Designing a minibinder against NHP2-like protein 1

The target was NHP2-like protein 1, a small RNA-binding protein, here from a deuterostome.

Target sequence: MTEADVNLKAYPLADAHLTKKLLDLVQQSCNYKQLRKGANEATKTLNRGISEFIVMAADAEPLEIILHLPLLCEDKNVPYVFVRSKQALGRACGVSRPVIACSVTIKEGSQLKQQIQSIQQSIERLLV

Its site combined a helical stretch from Glu64 to Asp75, a second helical patch around Asn40, a loop bearing Leu8, Lys9 and Tyr11, and strand residues including Tyr80.

The starting binder, 64 residues long, had no reliably predicted position on the target: EEEEDDDDDDYSIDKIVRRFARKYVRYLKRVSKAQGIEISEEELEKERKKFEKIMREYLEALKD

Co-folded model of the target and the binder:
């Protein structure tokens, strides 16, 4: 049982527990209109400085199409993390297609603030 | 953020790809070190070229 089935460039990879929390928060973010779906939209939120964190899918093919996002996140000091399945991420985003990247955005007065902060801290522990 | 490069003043996809390719190589080294994996210079060059090709296609699609 190794991580050999997952592209090693998909770093950091959320474990099953963190993945469940991530997908739940992504779904809630979508419901509160704090979610941008797709690699292009995620890029825009990073350039605009309005991203709380970025979630990507490790099974994107080819994975290199989203690897500029980690580079941008590091430039902007934004947490980023991979989950294993673009299908699961798509369902969390509320669409019937796979999603390979999304961005949870900053919203003043968000009811999700504590959950977002908890997720950000969990991601930052992985990136160290 | 693609500004102030006098060698090539336009926002050419080639310039952007080259900039990201340098950052990508640094990222690969960091990720490999974090995972305890050695990566050769040959493999780094192979990955850099693969990334450049894919990034070019992505940036061309963004201009739509």
């Amino acid at each position: 049982m190794t991580e050999a089935d997952v592209n090693l460039k998909a770093y950091p990879l959320a474990d099953a527990h963190l993945t469940k929390k991530l997908l739940d928060l992504v779904q809630q973010s979508c419901n509160y209109k704090q979610l941008r779906k797709g690699a292009n939209e995620a890029t825009k939120t990073l350039n605009r400085g309005i991203s709380e964190f970025i979630v990507m899918a490790a099974d994107a093919e080819p994975l290199e199409i989203i690897l500029h996002l980690p580079l941008l996140c590091e430039d902007k000091n934004v947490p980023y993390v991979f989950v294993r399945s673009k299908q699961a991420l798509g369902r969390a985003c509320g669409v019937s297609r796979p999603v390979i990247a999304c961005s949870v955005t900053i919203k003043e007065g968000s009811q999700l603030k504590q959950q977002i902060q908890s997720i950000q801290q969990s991601i930052e522990r992985l990136l160290v | 953020e693609e500004e102030e490069d006098d060698d090539d003043d336009d926002y050419s996809i080639d310039k952007i790809v080259r900039r990201f390719a340098r950052k990508y190589v640094r990222y690969l080294k960091r990720v490999s070190k974090a995972q305890g994996i050695e990566i050769s210079e040959e493999e780094l060059e192979k990955e850099r070229k693969k990334f450049e090709k894919i990034m070019r296609e992505y940036l061309e699609a963004l201009k739509d």

All structures and binding effects here were computed, and only experiments could confirm them. Each variant was built on, and compared with, the best design so far, called the incumbent.

Variant 1. Phenylalanine was put in place of Arg30, in the binder's first helix, where no contacts could yet be assigned. Predicted affinity was essentially unchanged. The binder still lacked a settled position, and the starting design remained the incumbent.

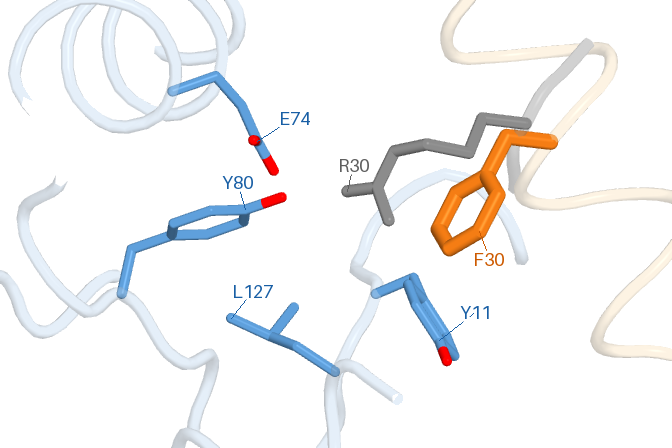
Phenylalanine in place of binder Arg30, with the old side chain gray, the new one orange, and target Tyr11, Glu74, Tyr80 and Leu127 blue. Only one of the repeated predictions is pictured each time, with dashes for its possible hydrogen bonds; the text goes by what most predictions agree on, which may be fewer bonds.

Variant 2. Valine went in place of Ile37, a binder loop residue with no known partner. By the model, this variant was about as likely to bind. Trimming one carbon left the docking uncertain, and the mutation was dropped.

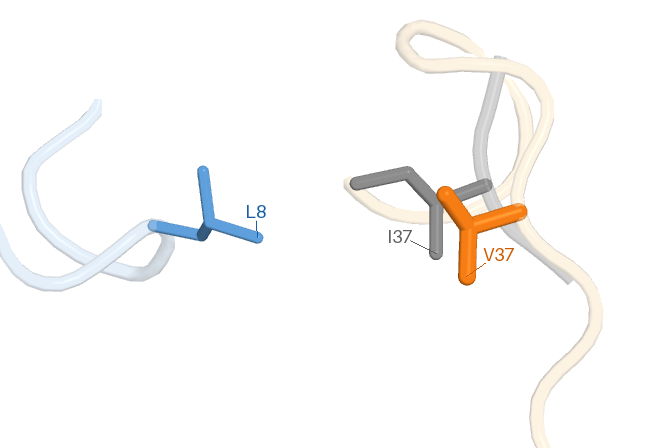
Valine in place of binder Ile37, with target Leu8.

Variant 3. The binder received tyrosine in place of Phe20, a first-helix residue whose contacts were also undefined. No real change in affinity was expected. The added hydroxyl brought no dependable binding mode and was not kept.

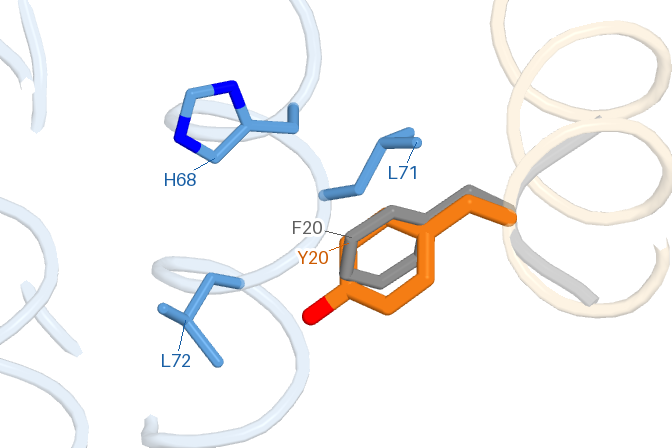
Tyrosine in place of binder Phe20, with target His68, Leu71 and Leu72.

Variant 4. Leucine stood in place of Glu1, at the binder's N-terminus, which had no assigned contacts. Predicted affinity held level. Placement on the target stayed unresolved, and the incumbent stood.

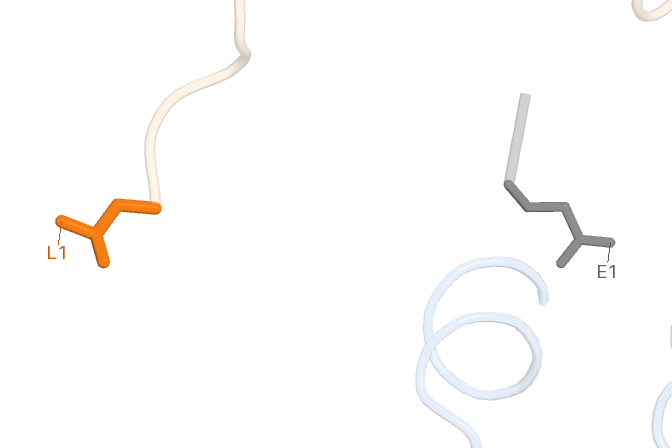
Leucine in place of binder Glu1, with the old binder overlaid on the new pose and no target residue near enough to draw.

Variant 5. Isoleucine was put in place of Val31, in the first helix of the still unplaced binder. Predicted affinity increased, and this variant became the incumbent. The binder now docked convincingly, with Ile31 against target Lys9 and Tyr11. The extra carbon probably improved nonpolar packing against that loop.

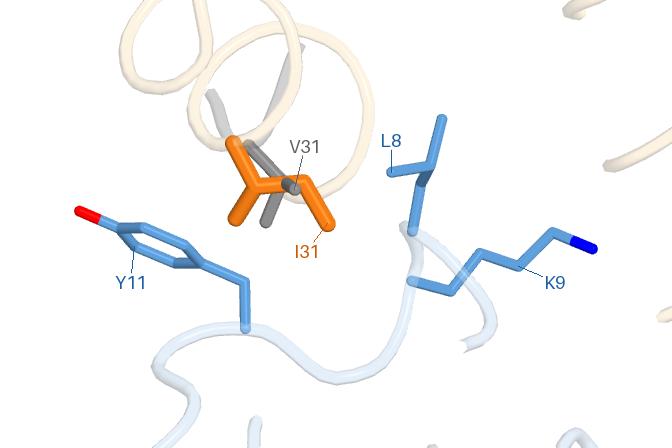
Isoleucine in place of binder Val31, with target Leu8, Lys9 and Tyr11.

Variant 6. Valine went in place of binder Tyr27, in the first helix, which had hydrogen-bonded to the backbone of target Lys9 and Tyr11 and rested on Pro70 and Leu71. The variant was less likely to bind, by the model, and was discarded. Reliable docking vanished, plausibly because valine had neither the reach nor the polar tip to link those parts of the site.

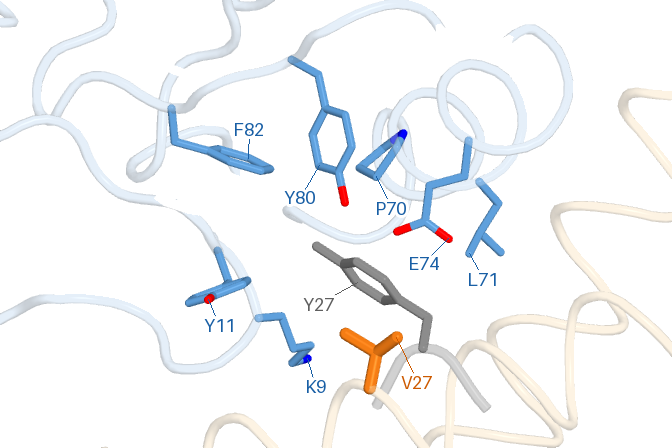
Valine in place of binder Tyr27, with target Lys9, Tyr11, Pro70, Leu71, Glu74, Tyr80 and Phe82.

Variant 7. Leucine was tried in place of binder Arg30, which now formed a salt bridge with target Glu74. The mutation was expected to reduce affinity, so arginine stayed. The binder lost its defined position, suggesting that the charge pair helped hold it. Phenylalanine here had probably looked harmless because there was then no stable interface to disrupt.

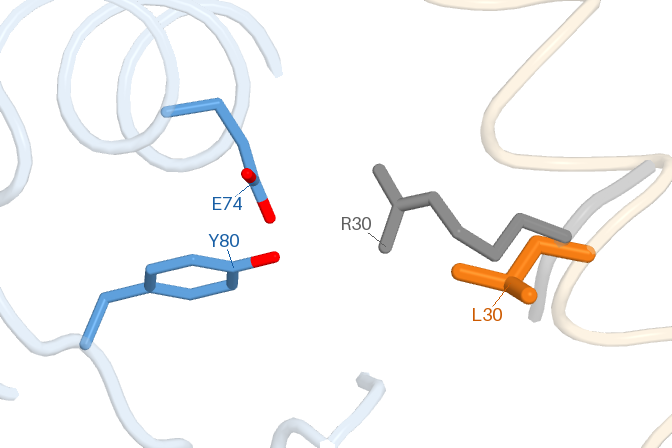
Leucine in place of binder Arg30, with target Glu74 and Tyr80.

Variant 8. The first helix received alanine in place of Tyr24, whose ring had lain against target Leu67. Predicted affinity decreased, and the mutation was rejected. Docking again became uncertain, likely because a methyl group could not cover the nonpolar surface that the ring had buried.

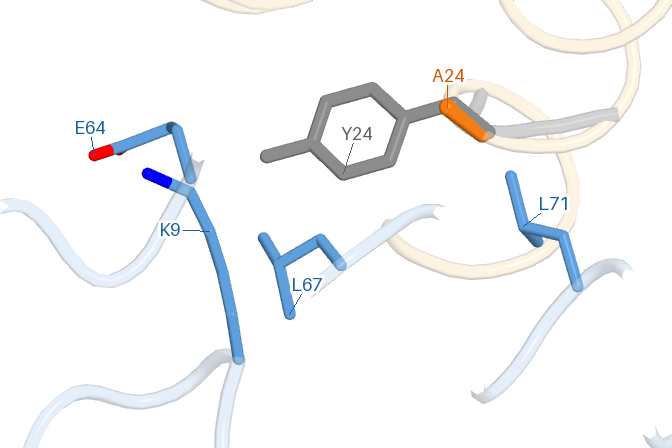
Alanine in place of binder Tyr24, with target Lys9, Glu64, Leu67 and Leu71.

Variant 9. Three binder mutations came together: leucine in place of Phe20, phenylalanine in place of Tyr24, and valine in place of Ile31. The old residues had touched, respectively, target Leu71 and Leu72, Leu67, and Lys9 and Tyr11. Predicted affinity stayed about the same, and so the incumbent was retained. Leu20 kept only target Leu71 and Val31 only Tyr11, while Phe24 met both Leu67 and Lys9. Gains and losses may have cancelled, but individual effects could not be separated.

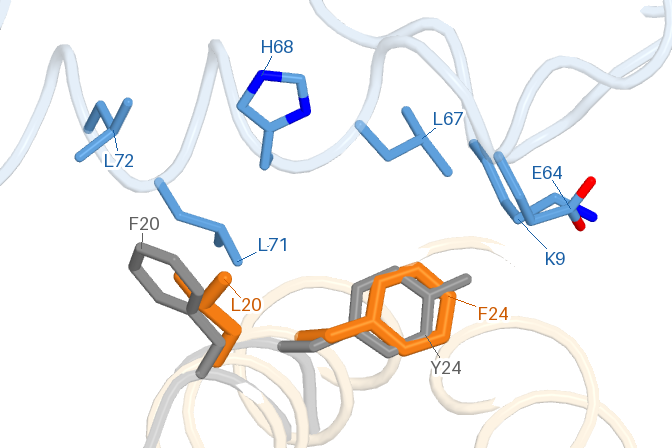
Phenylalanine in place of binder Tyr24 and leucine in place of Phe20, with target Lys9, Glu64, Leu67, His68, Leu71 and Leu72.

Variant 10. Leucine went in place of Ile37, the binder loop residue that now touched target Leu8. By the model, binding was neither more nor less likely. Leucine made the same contact, so the branching pattern seemed unimportant, and isoleucine stayed.

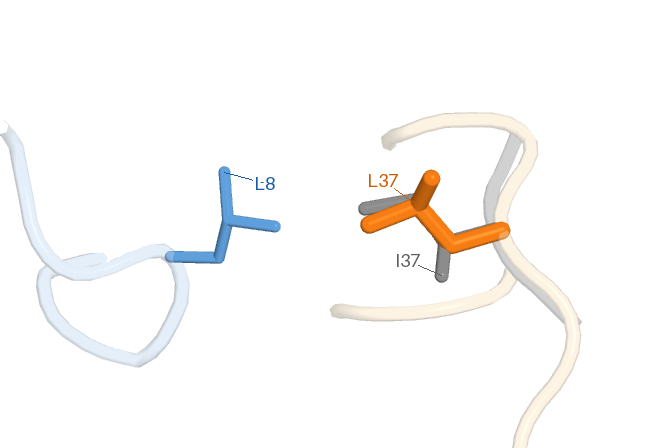
Leucine in place of binder Ile37, with target Leu8.

Variant 11. In the binder's second helix, phenylalanine was put in place of Met55, which had leaned on target His68. This mutation was expected to enhance affinity and was carried forward. The partner was still His68, so the contacts alone did not explain the gain. A rigid ring may have fitted the imidazole better than flexible methionine did.

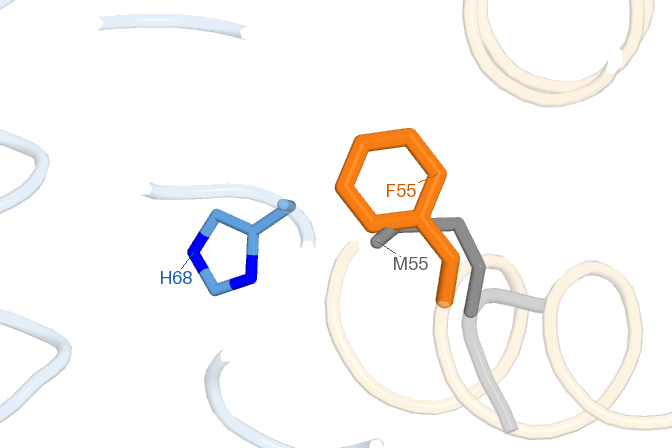
Phenylalanine in place of binder Met55, with target His68.

Variant 12. Glutamate stood in place of binder Lys50, in the second helix, which had packed against target Glu64 and formed a salt bridge with it. Predicted affinity decreased, and lysine was retained. Glu50 found no lasting partner, probably because attraction had turned to repulsion. Binder Tyr58 and Leu62 gained contacts with target Thr43 and Asn40, but binder Ala34 and Glu47 lost theirs with target Tyr11 and Lys9.

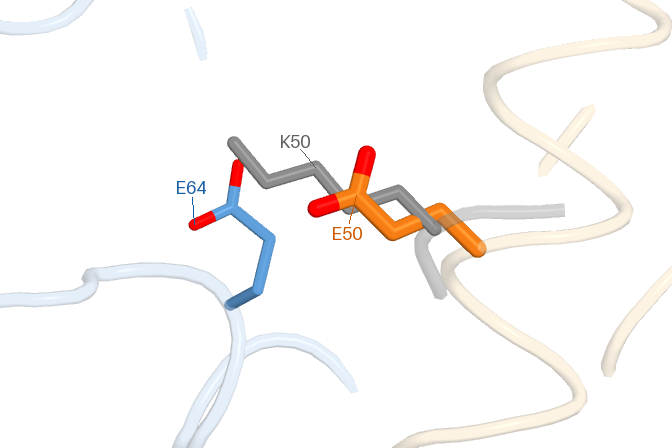
Glutamate in place of binder Lys50, with target Glu64.

Variant 13. Alanine was tried in place of Leu62, late in the binder's second helix, which had only grazed target Asn40. The expected effect on affinity was negligible. Alanine made no persistent contact, suggesting that the original one had been worth little. The incumbent stood.

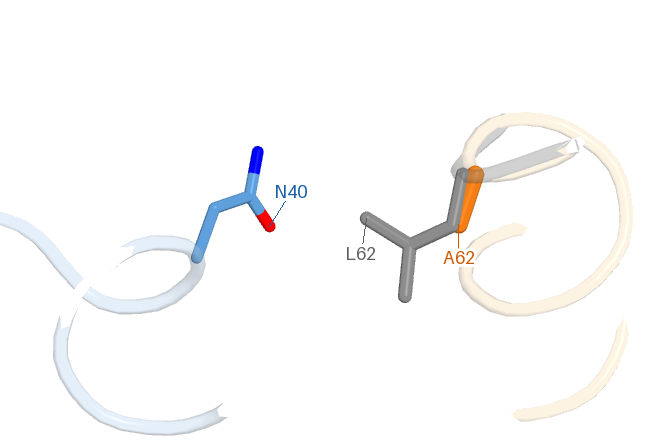
Alanine in place of binder Leu62, with target Asn40.

Variant 14. The binder received leucine in place of Phe20, valine in place of Ile31, and tyrosine in place of Phe55. The old residues had touched, respectively, target Leu71 and Leu72, Lys9 and Tyr11, and His68. Predicted affinity decreased sharply, and all three were discarded. Leu20 merely brushed target Leu71, Val31 kept only Tyr11, and Tyr55 still met His68. The first two mutations had been tolerated in variant 9, which cast suspicion on the new hydroxyl. However, Phe24 might have compensated there, so no single cause was established.

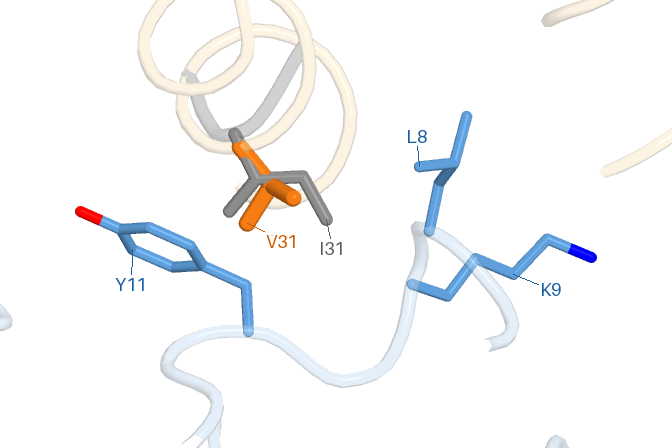
Valine in place of binder Ile31, with target Leu8, Lys9 and Tyr11.

Variant 15. Glutamine went in place of Arg19, a first-helix binder residue without a consistent target contact. Predicted affinity hardly moved. Glutamine found no partner either, so removing the charge apparently cost little, and arginine stayed.

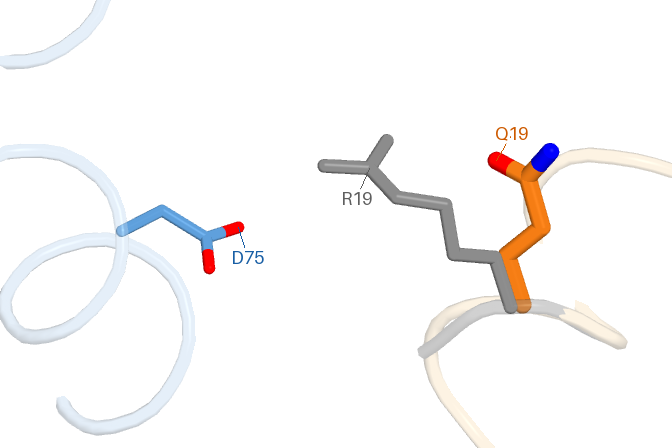
Glutamine in place of binder Arg19, with target Asp75.

Variant 16. Serine was put in place of binder Phe20, which had covered target Leu71 and Leu72. By the model, the variant was less likely to bind, and it was set aside. Ser20 scarcely reached target Leu71, and binder Ala34 lost contact with target Tyr11. A small polar side chain was probably a poor cover for the two leucines.

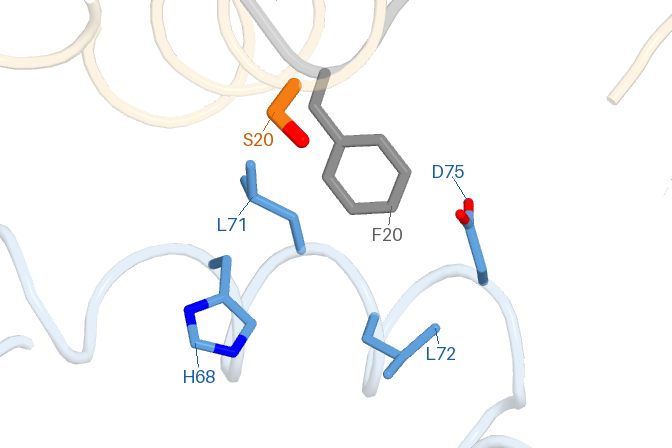
Serine in place of binder Phe20, with target His68, Leu71, Leu72 and Asp75.

Variant 17. Arginine was tried in place of binder Tyr27, which had bonded to the backbone of target Lys9 and Tyr11 and packed against Pro70 and Leu71. Predicted affinity increased, making this the incumbent. Arg27 preserved the packing and the Tyr11 backbone bond, gave up the Lys9 bond, and added a salt bridge to target Glu74 and a hydrogen bond to Tyr80. Binder Leu28 and Ile31 shifted from target Lys9 to Leu8, and binder Ala34 left target Tyr11. Unlike valine, arginine apparently supplied the needed reach, along with a charge suited to the acidic neighbor.

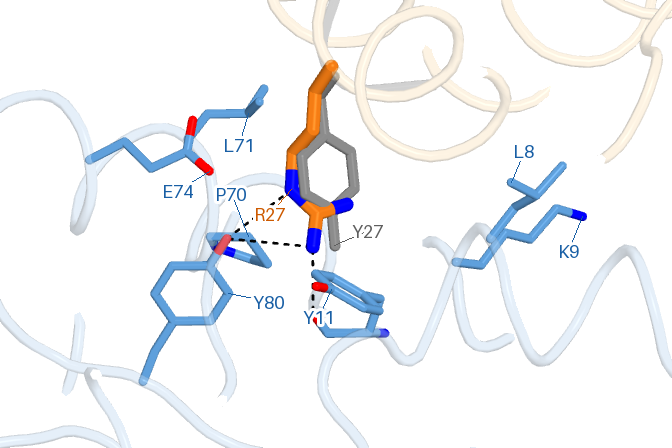
Arginine in place of binder Tyr27, with target Leu8, Lys9, Tyr11, Pro70, Leu71, Glu74 and Tyr80.

Variant 18. The binder received asparagine in place of Glu1, tyrosine in place of Ile37, and phenylalanine in place of Tyr58. Glu1 had lacked a stable partner, Ile37 had touched target Leu8, and Tyr58, in the second helix, had hydrogen-bonded to target Asn40 and rested on His68. Together the mutations were expected to enhance affinity, and all were kept. Asn1 remained unengaged and Tyr37 stayed on target Leu8, while Phe58 traded the hydrogen bond for packing against target Ala39, Asn40 and Thr43, alongside His68. Binder Arg19 gained a salt bridge to target Asp75, binder Leu28 and Ile31 returned from target Leu8 to Lys9, and binder Phe20 lost a contact with target His68. Broader packing at position 58 was a plausible contributor, but no mutation was tested alone.

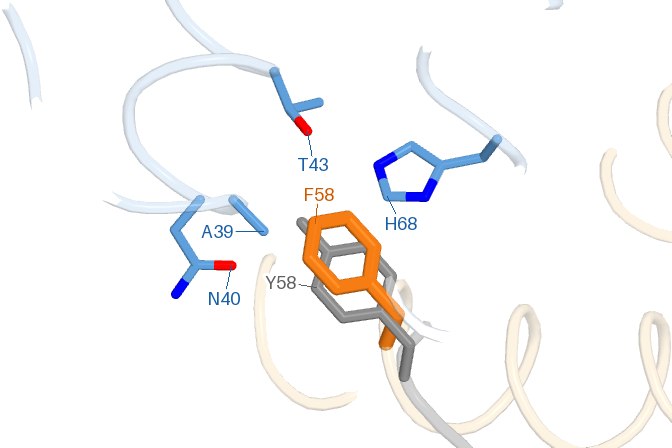
Phenylalanine in place of binder Tyr58, with target Ala39, Asn40, Thr43 and His68.

Variant 18 was the best design overall. It carried Asn1, Arg27, Ile31, Tyr37, Phe55 and Phe58, had a confidently modelled interface, and was predicted to be far more likely to bind than the start.

Final sequence: NEEEDDDDDDYSIDKIVRRFARKYVRRLKRISKAQGYEISEEELEKERKKFEKIFREFLEALKD

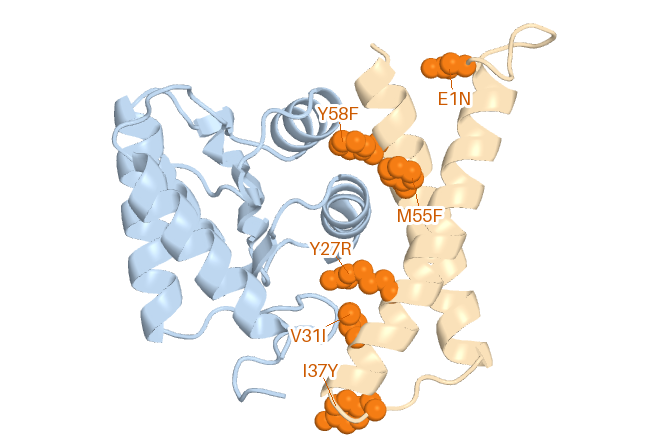
The final complex, with the target pale blue, the binder pale orange, and side chains that differ from the start as orange spheres.

The predictions favored large nonpolar side chains along the target's central helical stretch: binder Phe20 on Leu71 and Leu72, an aromatic ring at binder position 24 on Leu67, and binder Phe55 on His68. Binder Phe51 and Phe58 extended that packing, although their separate contributions were untested. Against target Lys9 and Tyr11, isoleucine was preferred at binder position 31.

They also favored positive charges facing the target's acidic residues: binder Arg27 and Arg30 at Glu74, and binder Lys50 at Glu64. Position 27 did best with a long side chain that could both pack and hydrogen-bond. Binder positions 19 and 62 tolerated the substitutions tried, as did position 37, provided here with nonpolar or aromatic side chains. The changes to avoid, by these predictions, were small residues at binder positions 20, 24 and 27, loss of the charge at 30, an acid at 50, and the combination of Leu20, Val31 and Tyr55.